# Nanobody substitutions against a DJ-1/PfpI family protein

The target is a DJ-1/PfpI family protein from *Paenibacillus odorifer*.

Target sequence: MRKEVLMFLSNGYADWESGYISAELNKPESEYKVSTVALTSDNVKSMGGFTVVPDYTIDSLPAQYEMLILIGGTGWKDNSAITPVIEKCLQESVPIAAICDATTFFG

Starting nanobody (VHH), numbered sequentially along the chain: QVQLVESGGGLVQAGGSLRLSCTASGYPIINLLVAWYRQAPGKERELVAAILPNGFIAYADSVKGRFTISRDNTKNTVSLQMDSLKPEDTAVYYCNAHVFDLRPPRVGHFWGQGTQVTVSS

Folding the sequences together gives this model.
């Protein structure tokens, strides 16, 4: 079975960060699969205008996952409710990728 | 390649203070998740504190109110101010950085060499 990686998305998330990372990790030859997480079950709107239905909320996470990816964007200051998830990951040594603005993609 | 150099460990009496520093080279510290972990003899490594690129800070319950993590971007350094030290804080303290590589996407984990903190009663 492929190892599950959680990608946290909030309104205003950066498409270029989430899009590149999920495309690479979801390739057929990858050992990973990416699932999305949001604060609530409400749809999440990207900076680029895409609407995403989250796979999980912070209250419905799977028991085990390999990594938490925090996608940046304009709405990040409003995401304090993810704090317990971040703390649990750090405590349990689950790797966290905290992605700043990926302006290097546009070079 | 991120390299981390810790400093500031030592011997201190209970109730005293120490300031640990972790200086990064090869990458701007503002773009790193930097965490302090500690490991006492015979115990598992445990989280102490972390600071994320967006400024989010987390502390272990056992150190809240006594330890303060901070970042100085001009010196490319993350510091851990440790006040009101207790014998239970005795451990090797490790600086850890998470770097997310984009080509291909992966998390790089970089560790410092560790610095001993000993709190005598």
């Amino acid at each position: 079975m492929r190892k599950e990686v959680l990608m946290f998305l909030s309104n205003g998330y950066a498409d270029w960060e989430s899009g590149y990372i999920s495309a690479e990790l979801n390739k057929p030859e990858s050992e990973y699969k990416v699932s999305t997480v949001a604060l609530t079950s409400d749809n999440v709107k990207s900076m680029g205008g895409f609407t995403v239905v989250p796979d999980y909320t912070i209250d419905s996470l799977p028991a085990q996952y390999e990594m938490l990816i925090l996608i940046g964007g304009t709405g990040w200051k409003d995401n304090s409710a993810i704090t317990p998830v971040i703390e649990k990951c750090l405590q349990e040594s689950v790797p966290i990728a905290a992605i700043c603005d990926a302006t290097t993609f546009f070079g | 390649q991120v390299q981390l150099v810790e400093s500031g460990g030592g011997l201190v009496q209970a109730g005293g203070s120490l300031r640990l520093s972790c200086t990064a080279s090869g990458y701007p510290i503002i773009n790193l998740l930097v965490a302090w972990y500690r490991q006492a003899p015979g115990k598992e490594r445990e989280l102490v504190a972390a600071i994320l690129p967006n400024g989010f800070i987390a502390y272990a319950d056992s150190v809240k109110g006594r330890f303060t993590i901070s970042r100085d971007n001009t010196k490319n350094t993350v510091s851990l101010q440790m006040d009101s030290l207790k014998p239970e804080d005795t451990a090797v303290y490790y600086c850890n950085a998470h770097v997310f590589d984009l080509r291909p996407p992966r998390v790089g984990h970089f560790w410092g060499q560790g610095t001993q903190v000993t709190v005598s009663s």

All structures are predicted, and the effect of each substitution is inferred from a computational model of the interface rather than measured.

## Trial 1. Positions 54, 100 and 102

In the binder, N54→R/F100→R/L102→V is predicted to weaken binding relative to the starting design, which remains the current lead. The substitutions add positive charge to CDR2 and CDR3 and remove hydrophobic bulk from CDR3. Neither design docks reliably in the model, so contacts cannot explain the difference.

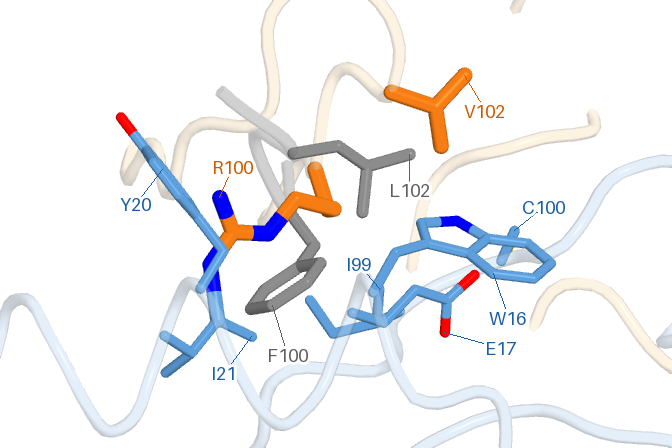
Binder F100→R/L102→V near target Y20, I21 and I99, with the old binder overlaid on the new pose, old side chains in gray, new ones in orange and target residues in blue. Only one of the repeated predictions is pictured each time, with dashes for its possible hydrogen bonds; a bond that most other predictions lack is treated as absent in the text.

## Trial 2. Positions 53, 56 and 102

Predicted affinity decreases with P53→A/F56→E/L102→D. CDR2 loses a rigid proline, and carboxylates replace hydrophobic side chains in CDR2 and CDR3. Such charges are costly to bury, but with the pose unresolved this is only a possible cause.

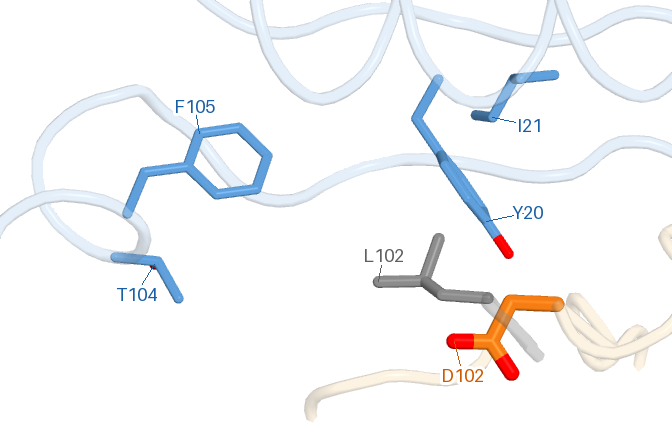
Binder L102→D near target Y20, I21, T104 and F105.

## Trial 3. Positions 56, 102 and 107

F56→H/L102→I/V107→A is computed to be unfavorable. The CDR2 ring becomes more polar, while CDR3 gains a β-branch at 102 and loses one at 107. No dependable contacts are available to distinguish these effects.

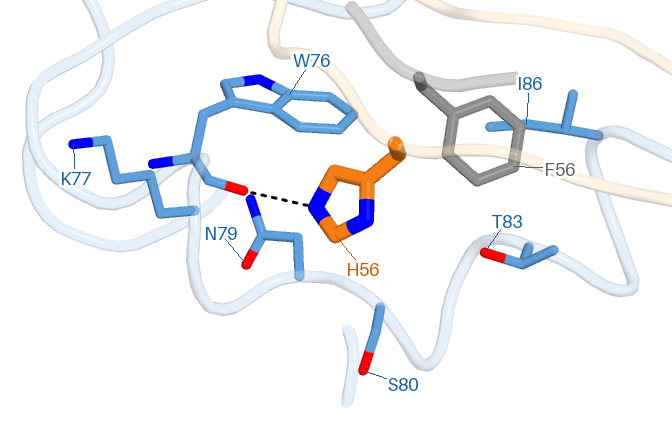
Binder F56→H near target W76, N79, S80 and I86.

## Trial 4. Positions 33, 105 and 109

L33→D/P105→F/H109→Y leaves predicted affinity essentially unchanged and is not adopted. It places an acid in CDR1 and two aromatic side chains in CDR3. A tie between two uncertainly placed binders says little about what these positions tolerate.

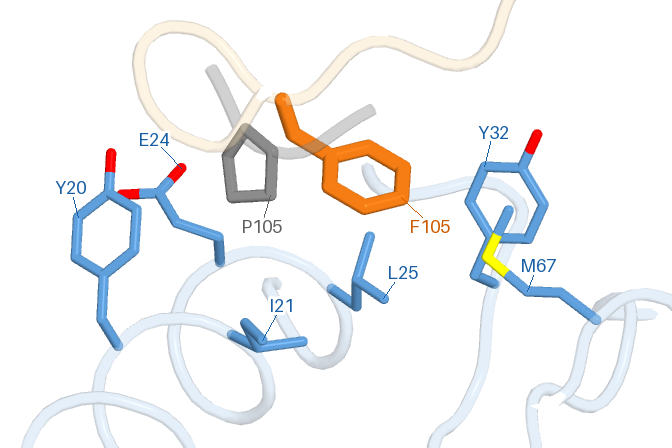
Binder P105→F near target Y20, I21, E24 and L25.

## Trial 5. Positions 54, 56 and 100

The N54→E/F56→K/F100→W variant is expected to be a weaker binder than the current lead. CDR2 acquires a pair of opposite charges and CDR3 a larger ring. The binding mode stays undefined, leaving the loss unexplained.

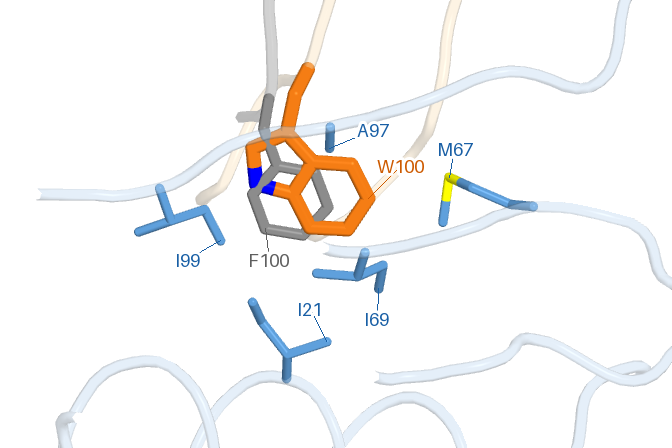
Binder F100→W near target I21, M67, A97 and I99.

## Trial 6. Positions 52, 98 and 109

L52→V/H98→Y/H109→F is predicted to destabilize the complex. It shortens an aliphatic side chain in CDR2 and replaces both CDR3 histidines with larger, less polar rings. The model again offers no trustworthy interface in which to locate the penalty.

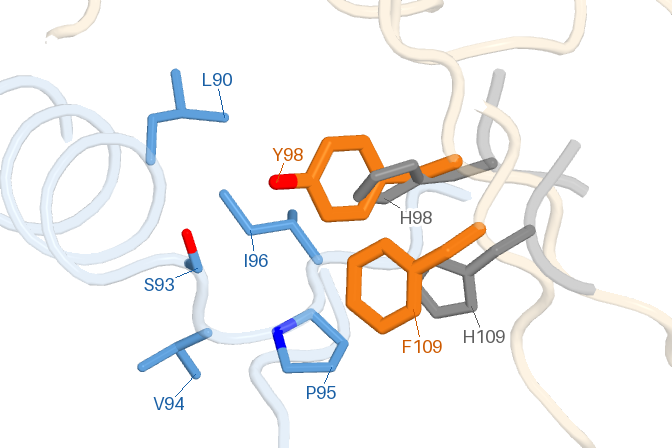
Binder H98→Y/H109→F near target L90, P95 and I96.

## Trial 7. Positions 102, 103 and 109

With L102→I/R103→V/H109→Y, predicted binding is about the same, and the substitutions are dropped. Removing a positive charge and making CDR3 more hydrophobic does not settle the pose.

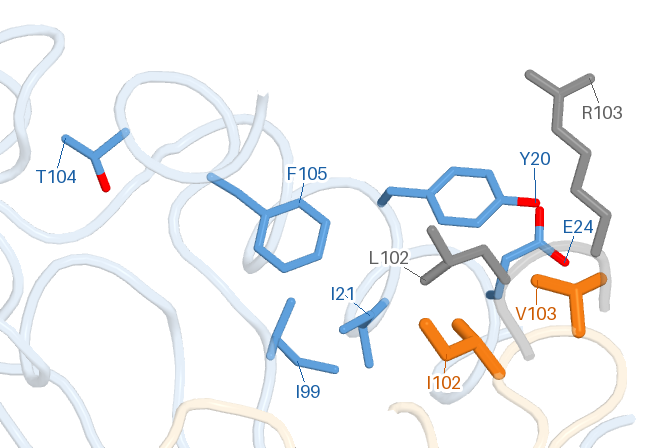
Binder L102→I/R103→V near target Y20, I21, E24 and F105.

## Trial 8. Positions 33, 105 and 109

For L33→W/P105→Y/H109→M, predicted affinity decreases. Bulky rings enter CDR1 and CDR3, together with a flexible methionine, yet the binder's placement remains too uncertain to suggest a cause. The starting design is still the current lead.

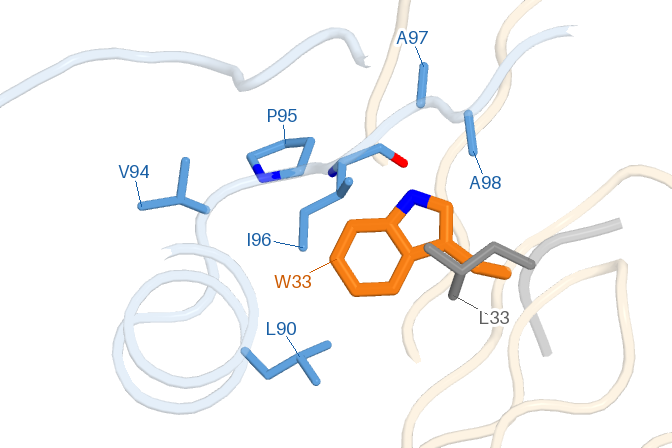
Binder L33→W near target L90, I96 and A98.

## Trial 9. Position 56

F56→L is predicted to strengthen binding greatly, and this variant becomes the current lead. The binder now adopts a well-defined pose, with L56 of CDR2 resting against S80 in a target helix. The smaller hydrophobic side chain may be easier to seat in this sequence context, although that modest contact hardly accounts for so large a gain.

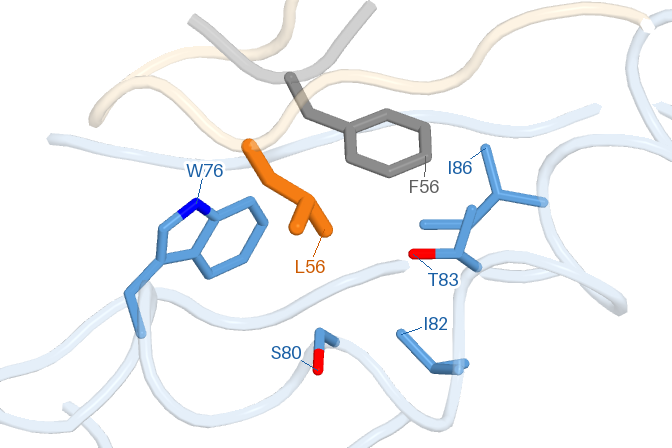
Binder F56→L near target W76, S80, T83 and I86.

## Trial 10. Positions 56, 58 and 109

L56→F/A58→H/H109→N is computed to be strongly unfavorable and is discarded. In the current lead, binder L56 meets target S80 and binder A58 meets target E87, while H109 in CDR3 has no persistent partner. The variant loses the defined pose. Enlarging both CDR2 side chains may crowd the target helix, but the effect cannot be assigned to any one substitution.

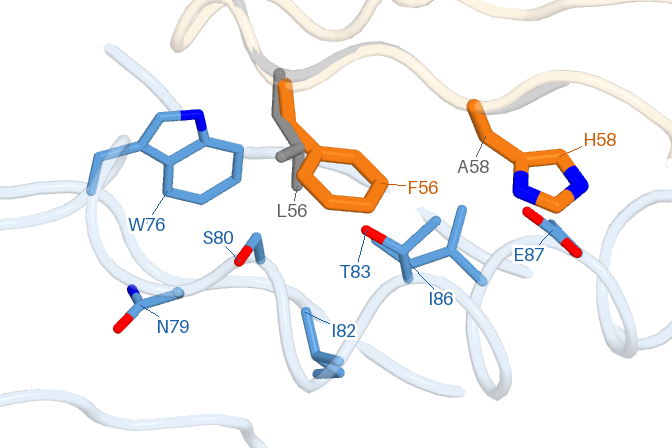
Binder L56→F/A58→H near target S80, T83, I86 and E87, with the variant overlaid on the earlier design's pose.

## Trial 11. Position 52

Predicted affinity decreases sharply with L52→R, so leucine stays. Binder L52, in CDR2, lies against target I86 and A98, bridging a helix and a strand. With arginine, the complex no longer assembles convincingly. A long, charged side chain is probably a poor match for this nonpolar patch.

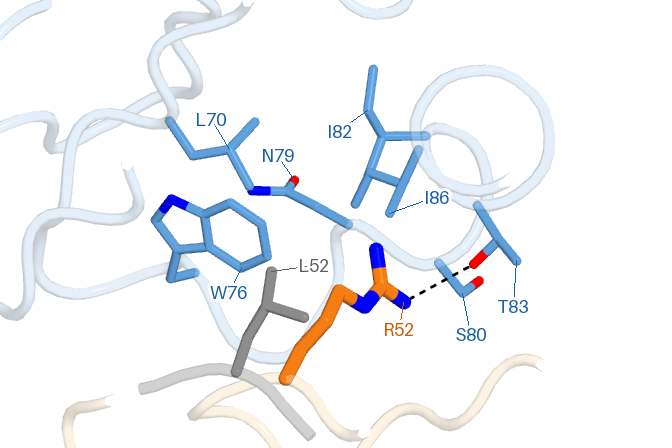
Binder L52→R near target L70, I82, T83 and I86.

## Trial 12. Positions 58, 98 and 102

A58→V/H98→Q/L102→M is predicted to stabilize the complex, giving a new current lead. Where binder A58 reached only target E87, valine also covers T83 and I86 on the same helix. In CDR3, Q98 preserves the histidine's hydrogen bond to the backbone of target I96.

Binder L102 touched target Y20, I21, E24 and L25. M102 keeps the first two, reaches target F105 and forms a hydrogen bond from its backbone to Y20. The surrounding loop adjusts: binder P105 gains target I21 and E24, and binder V107 gains target A97, while binder F100 loses target M67 and I69, and binder R103 loses target E24. Fuller helix coverage and a reseated CDR3 are both plausible contributors, but neither is isolated.

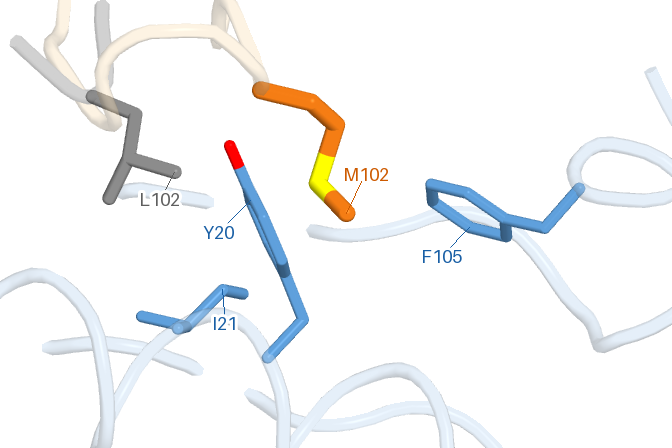
Binder L102→M near target Y20, I21 and F105, with the old binder overlaid on the new pose.

## Trial 13. Positions 31, 108 and 109

The N31→R/G108→D/H109→E variant is expected to be a stronger binder and takes over as the current lead. Previously, binder N31 in CDR1 grazed target C100 and T104, binder H109 grazed target P95, and G108 had no lasting contact. None of the three new side chains engages the target consistently, so contacts do not explain the gain. Effects on loop conformation or overall electrostatics are possible.

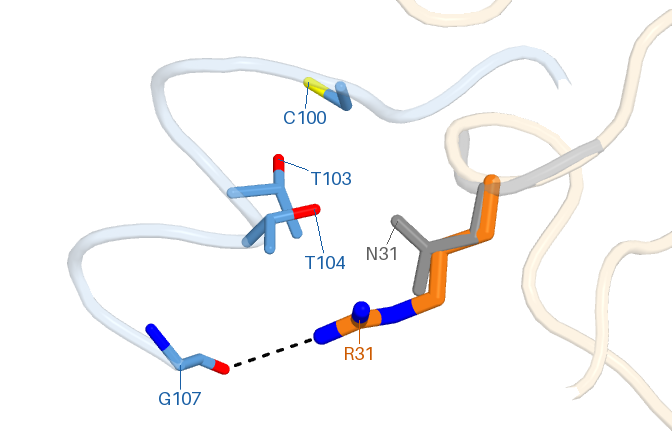
Binder N31→R near target C100, T103 and T104.

## Trial 14. Position 54

N54→T has no appreciable effect on predicted binding, and asparagine is retained. Both residues sit against W76 in a target loop, suggesting that either small polar side chain serves at this CDR2 position.

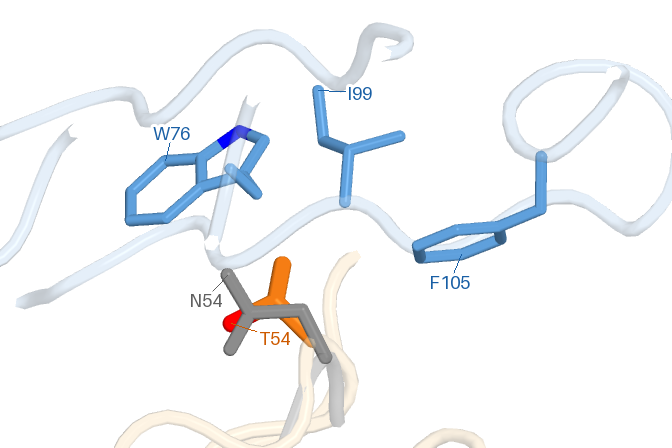
Binder N54→T near target W76, I99 and F105.

## Trial 15. Position 56

L56→F alone is computed to be roughly neutral, so the current lead keeps leucine. Whereas L56 touches only target S80, the ring spreads across W76, N79, S80, I82 and I86. The backbone of binder R45 also gains a hydrogen bond to target Q91. However, binder L47, L52 and N54 lose their packing against target Q91, I86 and W76, respectively, which may offset these additions.

Phenylalanine therefore fits here. The large advantage of leucine in trial 9 apparently depends on the rest of the binder sequence.

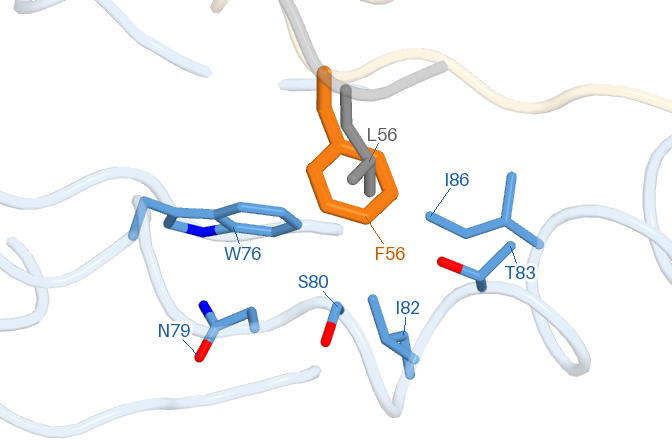
Binder L56→F near target W76, N79, S80, I82 and I86.

## Trial 16. Positions 56, 104 and 105

Predicted affinity increases with L56→F/P104→E/P105→L, and all three substitutions enter the current lead. F56 again extends from target S80 to W76, N79, I82 and I86, while binder N54 loses W76. Binder position 104 has no stable partner as either proline or glutamate. Binder L105 keeps the proline's contacts with target E24 and L25 but releases I21.

Elsewhere, binder R31 reaches target T104 and binder F100 recovers target M67. Binder M102 packs against target F105 but loses its backbone hydrogen bond to Y20. Because L56→F alone is neutral, the gain probably involves the CDR3 pair, perhaps together with F56. Removing consecutive prolines may let the loop settle more comfortably.

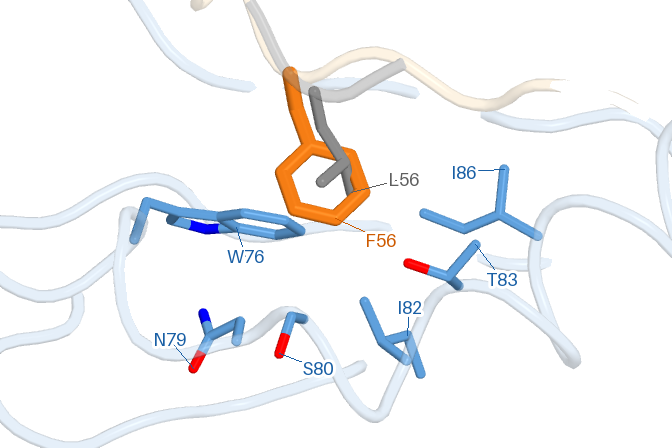
Binder L56→F, from the triple substitution, near target W76, N79, S80, I82 and I86.

## Trial 17. Position 52

L52→P is predicted to weaken binding and is not kept. Proline maintains neither of the leucine's contacts with target I86 and A98. Binder F56 also loses target I86, and binder R31 loses target T104. Together with the arginine result, this suggests that position 52 needs a nonpolar side chain with enough reach, although proline may also distort CDR2.

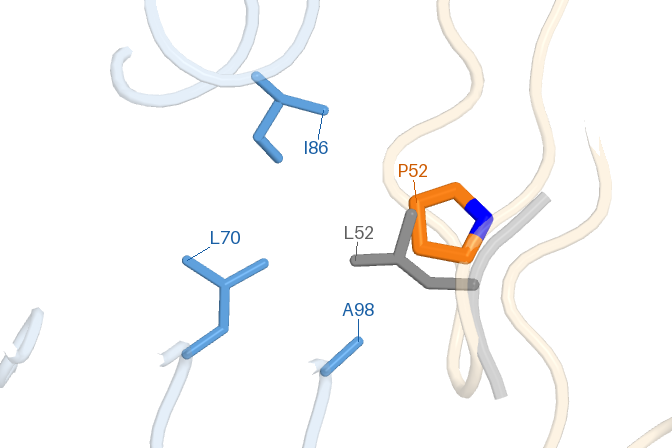
Binder L52→P near target L70, I86 and A98.

## Trial 18. Positions 31, 33 and 107

R31→N/L33→R/V107→R is predicted to destabilize the complex severely and is rejected. In the current lead, binder R31 touches target T104, binder L33 lies on target I96, and binder V107 covers target M67, P95 and A97. The variant has no reliable pose. Since earlier leads dock with N31, the two arginines directed at hydrophobic surface are the likelier cause, though their effects are not separated.

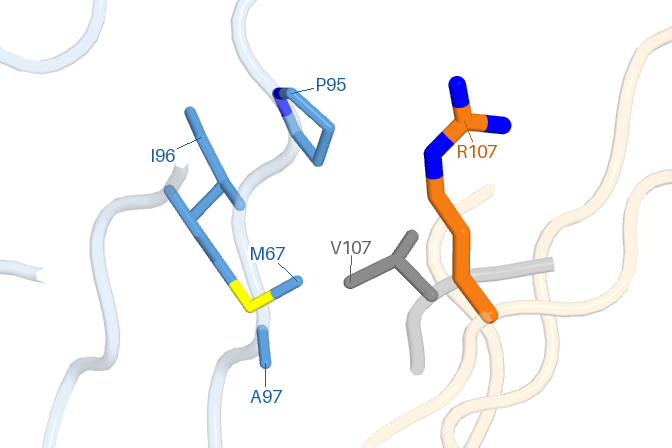
Binder V107→R near target M67, P95, I96 and A97.

## Final design and target preferences

The best design is that of trial 16, which has a confidently modelled interface and is expected to be a much stronger binder than the start. It carries N31→R/A58→V/H98→Q/L102→M/P104→E/P105→L/G108→D/H109→E, with position 56 back at its original phenylalanine.

Final sequence: QVQLVESGGGLVQAGGSLRLSCTASGYPIIRLLVAWYRQAPGKERELVAAILPNGFIVYADSVKGRFTISRDNTKNTVSLQMDSLKPEDTAVYYCNAQVFDMRELRVDEFWGQGTQVTVSS

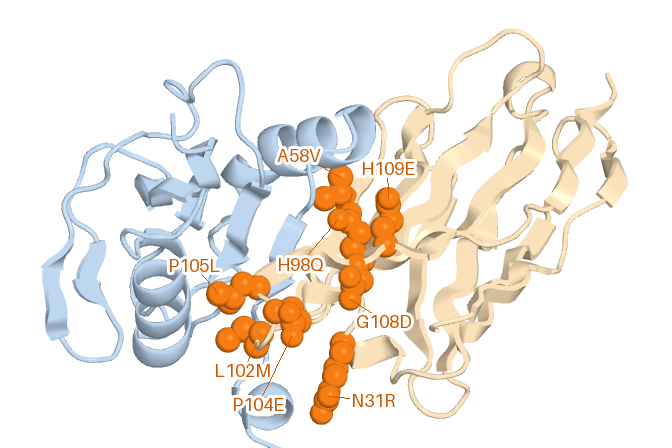
The whole final complex, with the target in pale blue, the binder in pale orange and side chains that differ from the start as orange spheres.

The predictions favor broad hydrophobic coverage of the target's strand residues I96 to I99 and the neighboring helices. In binder CDR2, leucine at 52 bridges target I86 and A98 and has the clearest support from single substitutions. Binder P53 meets target A98 and C100, and a compact valine at 58 suits target T83, I86 and E87. Position 56 accepts leucine or phenylalanine beside target S80, depending on context.

In CDR3, the favored design has nonpolar side chains at 100, 102, 105 and 107, which together cover target Y20, I21, E24, L25, M67, P95, A97, I99 and F105. Binder position 98 supplies a hydrogen bond to the backbone of target I96, as glutamine or histidine, while binder L33 packs against that residue. The unchanged framework also participates: binder Y37 hydrogen-bonds to the backbone of target L90, and binder L47 rests on target E87 and L90, with a backbone hydrogen bond to Q91.

The predictions accommodate charge at peripheral binder positions 31, 104, 108 and 109. They disfavor arginine or proline at 52 and, on the less certain evidence of combined substitutions, charged side chains at the packing positions 33, 56, 100, 102 and 107.